Mutations of an antibody Fv modelled against an EexN family lipoprotein

The target was an EexN family lipoprotein from Enterobacterales: MTLNTRAVVSPLLILSLLALGGCEEKKTEQWYMAHHDELIQDYADCLQTQTFSSERCIPVVNAAKRSKHEPDVAAGIKHVKMEYLQRKTQPENPTS

The starting Fv, with its heavy and light chains each numbered sequentially, was: VH: QVQLQESGPGLVKPSQTLSLTCSFSGFTEKSDLIRYGWIRQPSGKGLEWLAYISWDDDKDYNPSLKSRLTISKDTSKNQVSLKITSVTAADTAVYFCARAELGFLFYWGQGTLVTVSS VL: DIQMTQSTSSLSASVGDRVTITCRASQRISDDLAWYQQKPGKAVKLLIYYASILYSGVPSRFSGSGSGTDYTLTISSLQQEDFATYFCQQAYRSTTTFGQGTKLEIK

Predicted starting complex, target first:
């Protein structure tokens, strides 16, 4: 019979790390205007889920509008929109 | 599926306000890709875009006509309306309602003729 | 404003011909171009969007090509039902504009 001593510190460390990691700030319109890759990615998600009016997606939409003349944003958003539009006109494969 | 139907007065006297209504069905999404608009075509002539309105009430107008145009929507009735003030014979045309997705006009109504005549 | 020019207002061809219709934009429009078909007394119909993407239900004899300022619509083998007027449209700006149209007449 082996006696296992449980580390008392491990549960406290896990709880401490979760508490520290749980305080992420919301991404603002201004933040997205400085982080174009994330802007394009979250724009795609907002479009795919049809949630542009949501609290999460309003700053994404607004940043996209204000950044629309930046070449990388213009190309990325256009690609996302075109991909969505093409998918919309084709039947999805059924899950079978 | 998606359907658009124009309704208009047929005949309007010069200097009056032309009012048009578009009734639509088969739409479920709210998206910044979607705009409803009006296009007109005088007899034997080309297409002239007039106005767009989005689901969030963002509006665009043909710059050459902007002072005479008002576009509006009533989401409870699934309708988009256009007013053109101070009409003249130059406003005689077939008026089309259309739905744009990413600026491309996927859906068109059949058109309604409006004649401006004394 | 972005002007769209279709230099040919009328074009005659026979059934089976390959037909091309051209459209020129007054500035680069990043392939934000569509082609429409209108038959007399009928609603306008989308054929091609984003310069080259065939809309669902449009016959495969229709194709679009071009870039920058110069775009073409091609009908690879003209059919009797293709008698119509064809319009190009720029969607690059929200202030969209159309070409003046090219009327295709069947000989």

However plausible, the structures and binding effects described here were computed and not measured.

If heavy D56L and light Y50K were made together, the Fv was predicted to bind about as well as the starting design. Heavy Asp56, in CDR-H2, had formed a salt bridge with target Lys65, whereas leucine only grazed that residue and Val61. In CDR-L2, light Lys50 lay against target Met82, as the tyrosine had. Heavy Glu29 gained packing with target Lys88, so gains and losses may have cancelled. Neither mutation was kept.

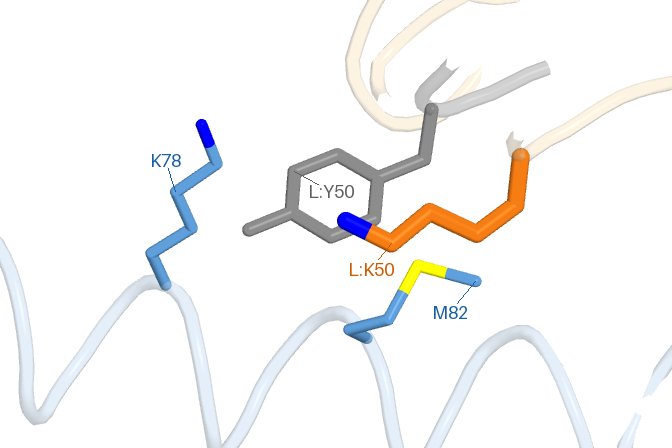
Light Y50K is shown with target Lys78 and Met82, with the old side chain in gray, the new one in orange and target residues in blue. Dashes in these pictures mark polar contacts in a single prediction; some don't hold up in repeat predictions, and the text doesn't count them.

In silico, heavy E101F lowered affinity for the target. Heavy Glu101, in CDR-H3, had rested against target Leu85 and paired with the positive charge of Lys88. Phenylalanine cannot form that salt bridge, a likely cost, but the mutant could not be placed reliably on the target and its contacts remained unknown. The starting design was retained.

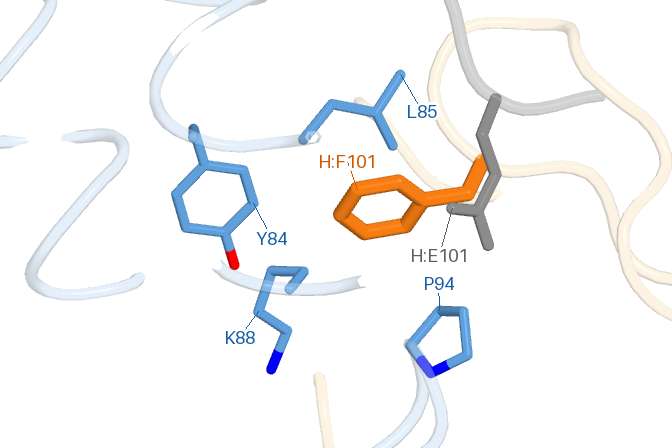
Heavy E101F is shown with target Tyr84, Leu85, Lys88 and Pro94.

The next mutant combined light S30D and S56Y, which improved predicted binding. In CDR-L2, light Ser56 had only brushed target Thr89, while the larger tyrosine reached Pro91, a suitable partner for an aromatic ring. Light residue 30, in CDR-L1, stayed in marginal contact with target Lys78. The Fv also shifted: heavy Leu33 moved from target Lys81 to Phe52, heavy Phe104 met target Leu85, and light Asp31 formed a salt bridge with target Lys78. Heavy Asp32 lost its hydrogen bond to target Tyr43, and heavy Asp56 its salt bridge. Neither mutation could be credited alone, and both were carried forward.

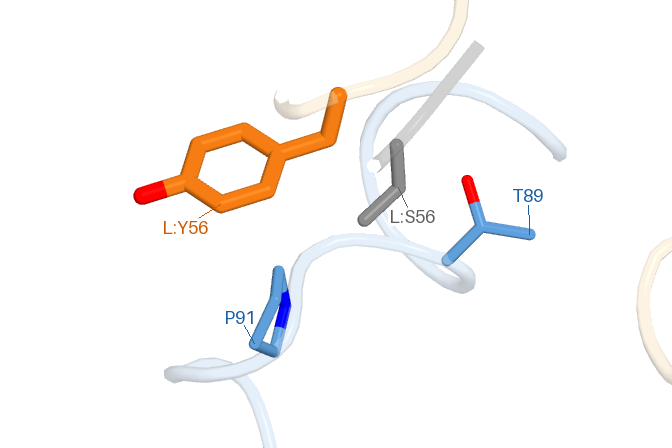
Light S56Y is shown with target Thr89 and Pro91.

Under heavy D56N, the modelled interface became stronger than in the best design so far. Aspartate and its neutral counterpart asparagine both made only slight contact with target Ser53, so the site itself offered little explanation. The gains appeared in CDR-H1, where heavy Asp32 acquired a hydrogen bond between its backbone and that of target Gln50, together with packing against Thr51, and heavy Leu33 met target Tyr84. The benefit may thus have been indirect, and the mutation was kept.

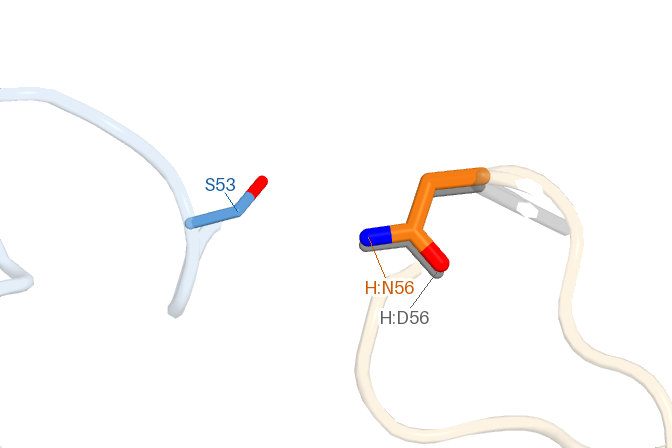
Heavy D56N is shown with target Ser53.

The heavy F106L mutant's predicted affinity decreased sharply. The ring of heavy Phe106, in CDR-H3, had spanned target Leu85 and Thr89, a helical turn apart, whereas leucine scarcely reached Leu85. Heavy Ser31 and Asp32 also lost their hydrogen bonds to target Gln50, and new contacts, including those from light Asp30 to target Lys78, did not compensate. Hydrophobicity alone seemed insufficient here, and phenylalanine was retained.

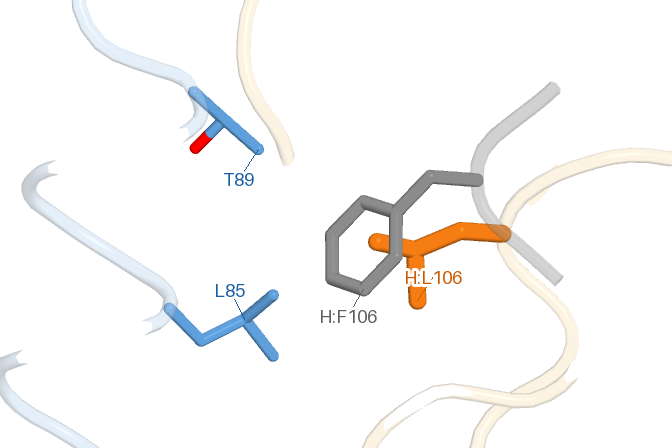
Heavy F106L is shown with target Leu85 and Thr89.

Where heavy Y107V and light Y49E were made, computed affinity fell steeply. Light Tyr49, a framework residue, had lain against target Leu85, while heavy Tyr107, in CDR-H3, had no consistent contact with the target. A carboxylate would be a poor neighbour for leucine, but no dependable model of the complex emerged, and the heavy mutation might also have disturbed its loop. Both were discarded.

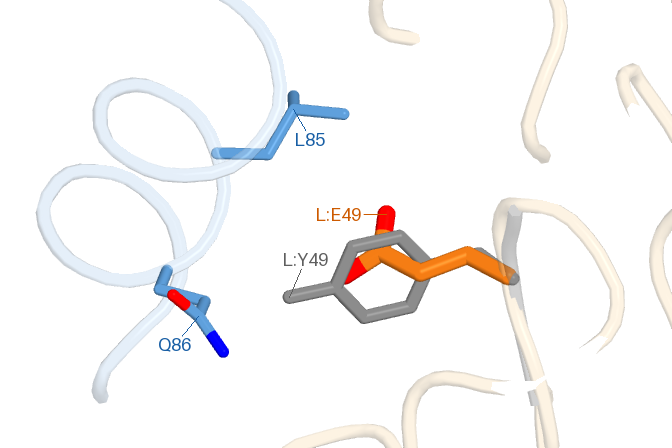
Light Y49E is shown with target Leu85 and Gln86, with the mutant superimposed on the earlier design's pose.

In silico, heavy E101F, now made in the best design so far, lowered affinity again. This time the ring could be placed, and it lay against target Lys88 and Thr89. That packing apparently could not replace the glutamate's salt bridge to Lys88, even though heavy Arg99 no longer sat near that like charge and light Asp30 paired with target Lys68. Glutamate was retained.

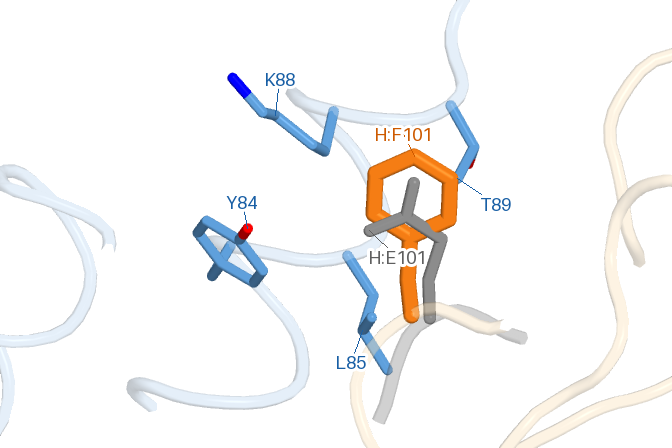
Heavy E101F is shown with target Tyr84, Leu85, Lys88 and Thr89.

Next came heavy D32R, which greatly worsened predicted binding. Heavy Asp32 had fitted closely along a target loop, packing against Thr51, Phe52 and Ser53 and hydrogen bonding to the backbones of Gln50, Phe52 and Ser53 and to the Ser53 side chain. Arginine kept only a hydrogen bond to Ser53, and heavy Leu33 lost contact with target Gln50 and Tyr84. The loop probably suited a short hydrogen bond acceptor better than a long, positive donor, and the mutation was dropped.

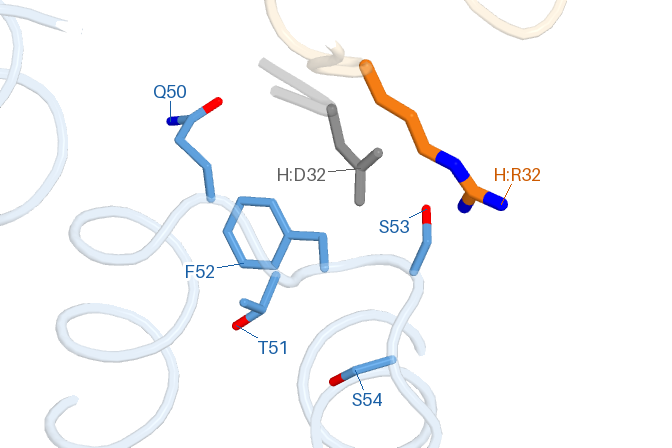
Heavy D32R is shown with the target loop from Gln50 to Ser54.

Under heavy E29R and D32R together, the modelled interface became much weaker than in the best design so far. Heavy Glu29, in CDR-H1, had formed a hydrogen bond to target Gln50 and a salt bridge with Lys88; arginine instead bonded to Tyr84 and lay against the like-charged Lys88. Heavy Arg32 again held only target Ser53. Since D32R alone had been very costly, E29R could be said only to have failed to rescue it. Neither was kept.

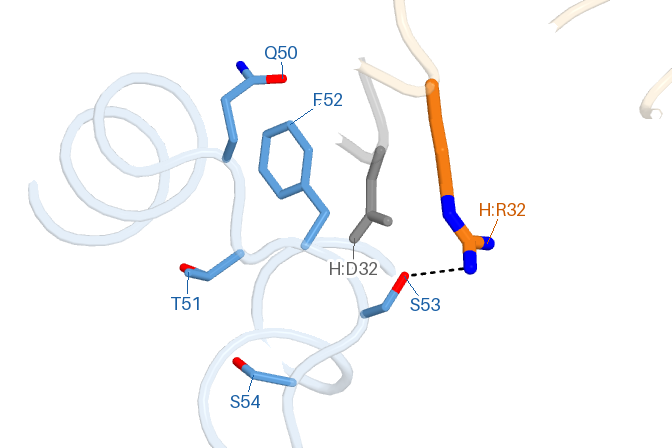
Heavy D32R is shown in the double mutant with target Gln50, Thr51, Phe52, Ser53 and Ser54.

For the mutant carrying heavy L105I and light R93S, predicted affinity increased. Neither position, in CDR-H3 and CDR-L3 respectively, made sustained contact with the target before or after. Elsewhere, heavy Asn56 gained a hydrogen bond to target Ser53, and heavy Arg99 was no longer close to target Lys88. Altered loop packing or the removal of a positive charge might have helped, but the two effects were not separated. This mutant became the best design so far.

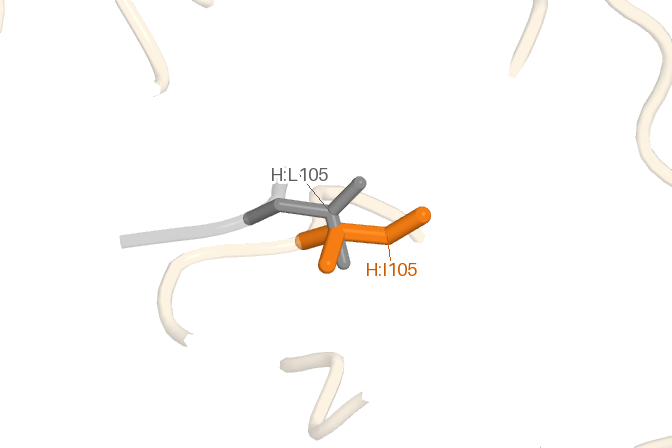
Heavy L105I is shown, with no target residue near enough to be drawn.

Where heavy L102T and light Y92F were made, computed affinity dropped markedly. Heavy Leu102, in CDR-H3, had nestled among target Leu47, Lys81, Tyr84 and Leu85, while the smaller, more polar threonine reached only Lys81 and Leu85. In CDR-L3, phenylalanine lost the contact that light Tyr92 had made with target Lys68. Heavy Ser31 and Asp32 also let go of target Gln50. Poorer hydrophobic packing was a plausible cause, although either mutation could have contributed, and both were rejected.

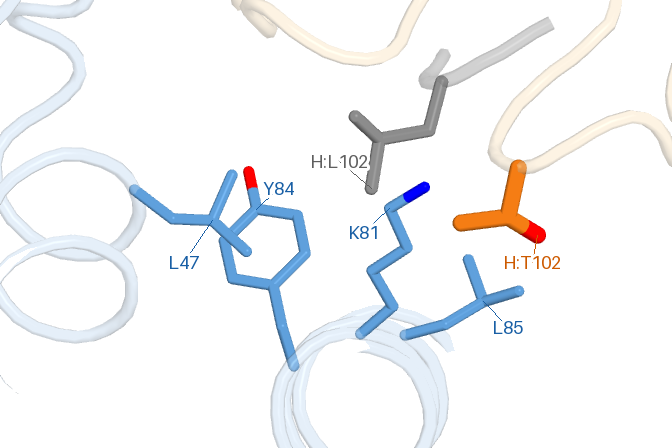
Heavy L102T is shown with target Leu47, Lys81, Tyr84 and Leu85.

If light S94D was made, the Fv was expected to bind about equally well. This CDR-L3 position had no lasting contact with the target as either serine or aspartate, so the added charge presumably found no partner. The best design so far was unchanged.

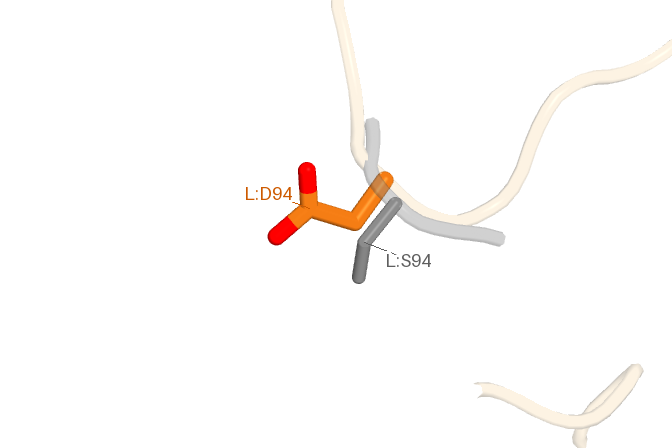
Light S94D is shown, with no target residue within drawing range.

In silico, heavy I34Q reduced affinity. Heavy Ile34, in CDR-H1, had only skimmed target Lys88, whereas glutamine formed a hydrogen bond to target Gln50. However, the backbone bond between heavy Asp32 and that same residue disappeared, suggesting that the new polar contact came at the expense of the loop's fit. Isoleucine was retained.

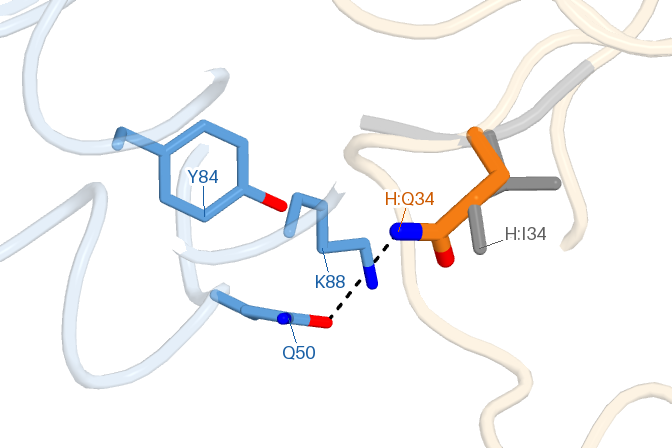
Heavy I34Q is shown with target Gln50, Tyr84 and Lys88.

Another mutant carried heavy E101L, which worsened predicted binding. Leucine preserved the glutamate's packing against target Tyr84, Leu85 and Lys88, but could supply neither its hydrogen bond to Tyr84 nor its salt bridge with Lys88. Contacts from heavy Asn56 to target Ser53 and from light Tyr55 to target Thr89 also lapsed. Together with the phenylalanine mutants, this pointed to the carboxylate as the valuable feature, and glutamate stayed.

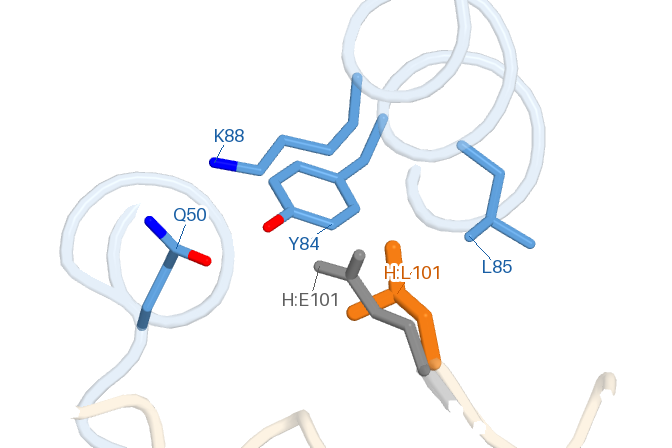
Heavy E101L is shown with target Gln50, Tyr84, Leu85 and Lys88.

Under heavy E101L and F106P, the modelled interface became weaker than in the best design so far. Heavy Leu101 again kept the packing without the polar bonds, and heavy Pro106 lost the ring's contacts with target Leu85 and Thr89. The contacts did not explain why this setback was milder than that of F106L, which had been made in an earlier design. Neither mutation was adopted.

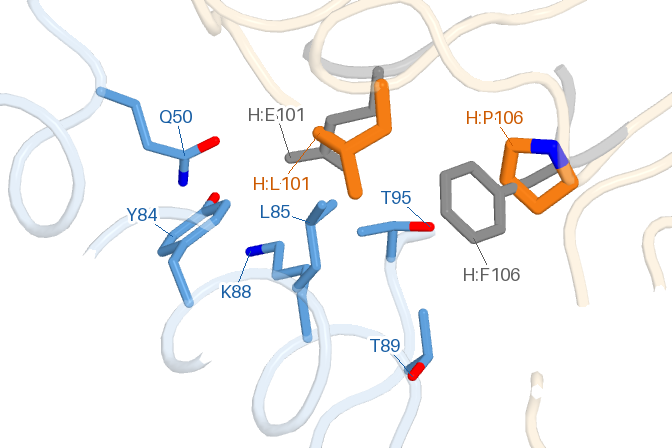
Heavy E101L and F106P are shown with target Gln50, Tyr84, Leu85, Lys88, Thr89 and Thr95.

The light Y55F mutant's predicted affinity was essentially maintained. Light Tyr55, in CDR-L2, had rested against target Thr89, and phenylalanine touched it only lightly. The hydroxyl and the closer contact therefore appeared to matter little, and the mutation was not carried forward.

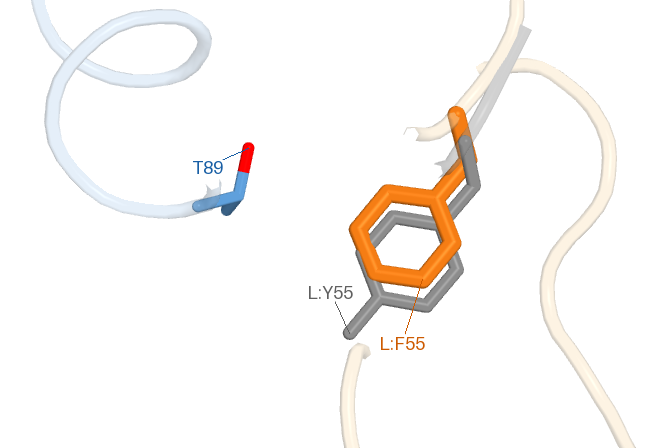
Light Y55F is shown with target Thr89.

Where heavy L33Y and I34H were made, computed affinity fell a long way. Heavy Tyr33 retained the leucine's contacts with target Leu47, Gln50, Phe52 and Tyr84, and even added a hydrogen bond to Tyr84, while heavy His34 remained at the edge of target Lys88. Yet heavy Asp32 lost its backbone bond to target Gln50 and its packing with Thr51, and heavy Asn56 lost its bond to target Ser53. One or both rings may have displaced CDR-H1, and the pair was discarded.

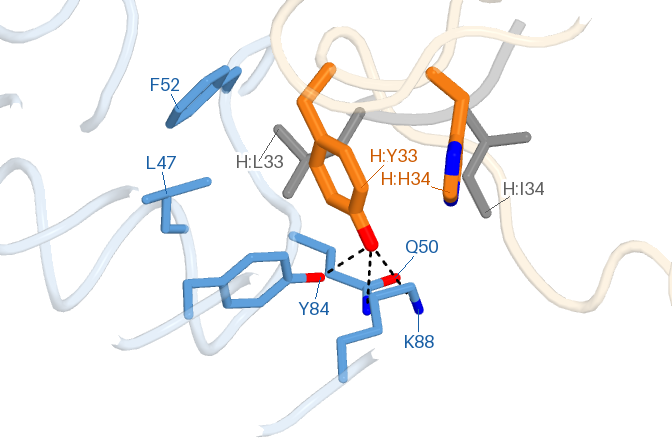
Heavy L33Y and I34H are shown with target Leu47, Gln50, Phe52, Tyr84 and Lys88.

If heavy L33D and light D31Y were made, the Fv was predicted to bind far worse. Heavy Asp33 kept none of the leucine's contacts, as might be expected of a charge facing a largely nonpolar patch. In CDR-L1, light Tyr31 lost the aspartate's packing and salt bridge with target Lys78. Heavy Asp32 also loosened from target Gln50 and Thr51. The loss could not be apportioned between the mutations, and neither was kept.

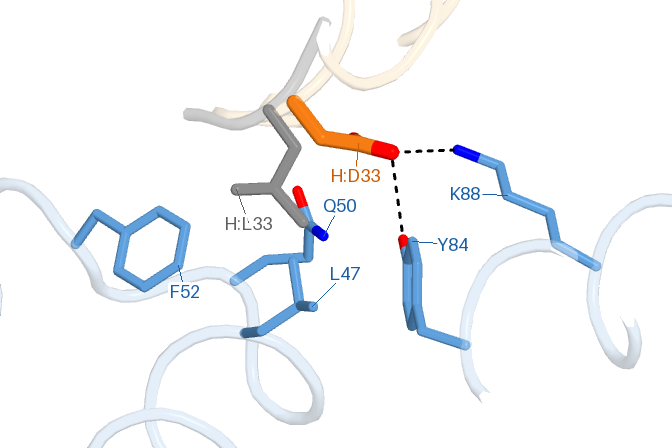
Heavy L33D is shown with target Leu47, Gln50, Phe52, Tyr84 and Lys88.

The best design overall carried heavy D56N and L105I with light S30D, S56Y and R93S. Its interface was modelled with confidence, and it was predicted to bind far better than the starting design. Its sequence was: VH: QVQLQESGPGLVKPSQTLSLTCSFSGFTEKSDLIRYGWIRQPSGKGLEWLAYISWNDDKDYNPSLKSRLTISKDTSKNQVSLKITSVTAADTAVYFCARAELGFIFYWGQGTLVTVSS VL: DIQMTQSTSSLSASVGDRVTITCRASQRIDDDLAWYQQKPGKAVKLLIYYASILYYGVPSRFSGSGSGTDYTLTISSLQQEDFATYFCQQAYSSTTTFGQGTKLEIK

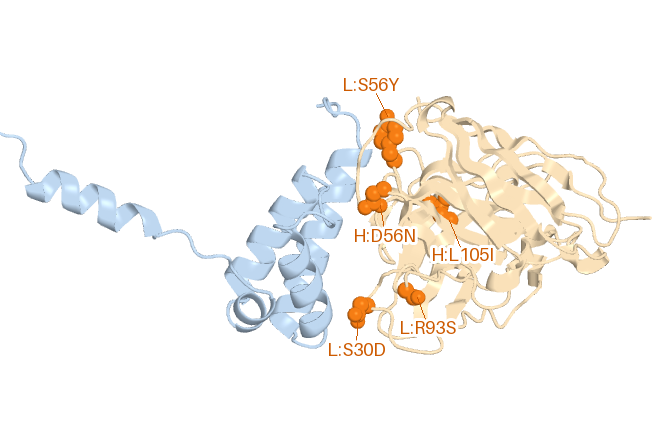
The whole final complex is shown with the target in pale blue, the Fv in pale orange and the side chains that differ from the start as orange spheres.

Taken together, the predictions favored a binder that held the target loop from Gln50 to Ser53 while covering the helix from Lys78 to Thr89. At the loop, they favored a short acceptor, aspartate, at heavy 32, followed by aliphatic residues at heavy 33 and 34, with asparagine at heavy 56 beside target Ser53. Along the helix, they favored nonpolar and aromatic cover around target Leu85, supplied by heavy Leu102, Phe104 and Phe106 and light Tyr49 and Tyr50, although only Phe106 among these was mutated alone. Acidic residues met the flanking lysines: heavy Glu101 and Glu29 at target Lys88, and light Asp31 at target Lys78, with the clearest evidence at heavy 101. Light Tyr56 extended the interface to target Pro91.

The predictions disfavored arginine at heavy 32, glutamine at heavy 34, hydrophobic replacements for heavy Glu101 and loss of the ring at heavy 106. Less certainly, because the evidence came from double mutants, they disfavored charge at heavy 33 or light 49, added bulk at heavy 33 and 34, and a small polar residue at heavy 102. Across the series, they favored preserving the backbone fit of CDR-H1 against the target loop over gaining new contacts at its expense.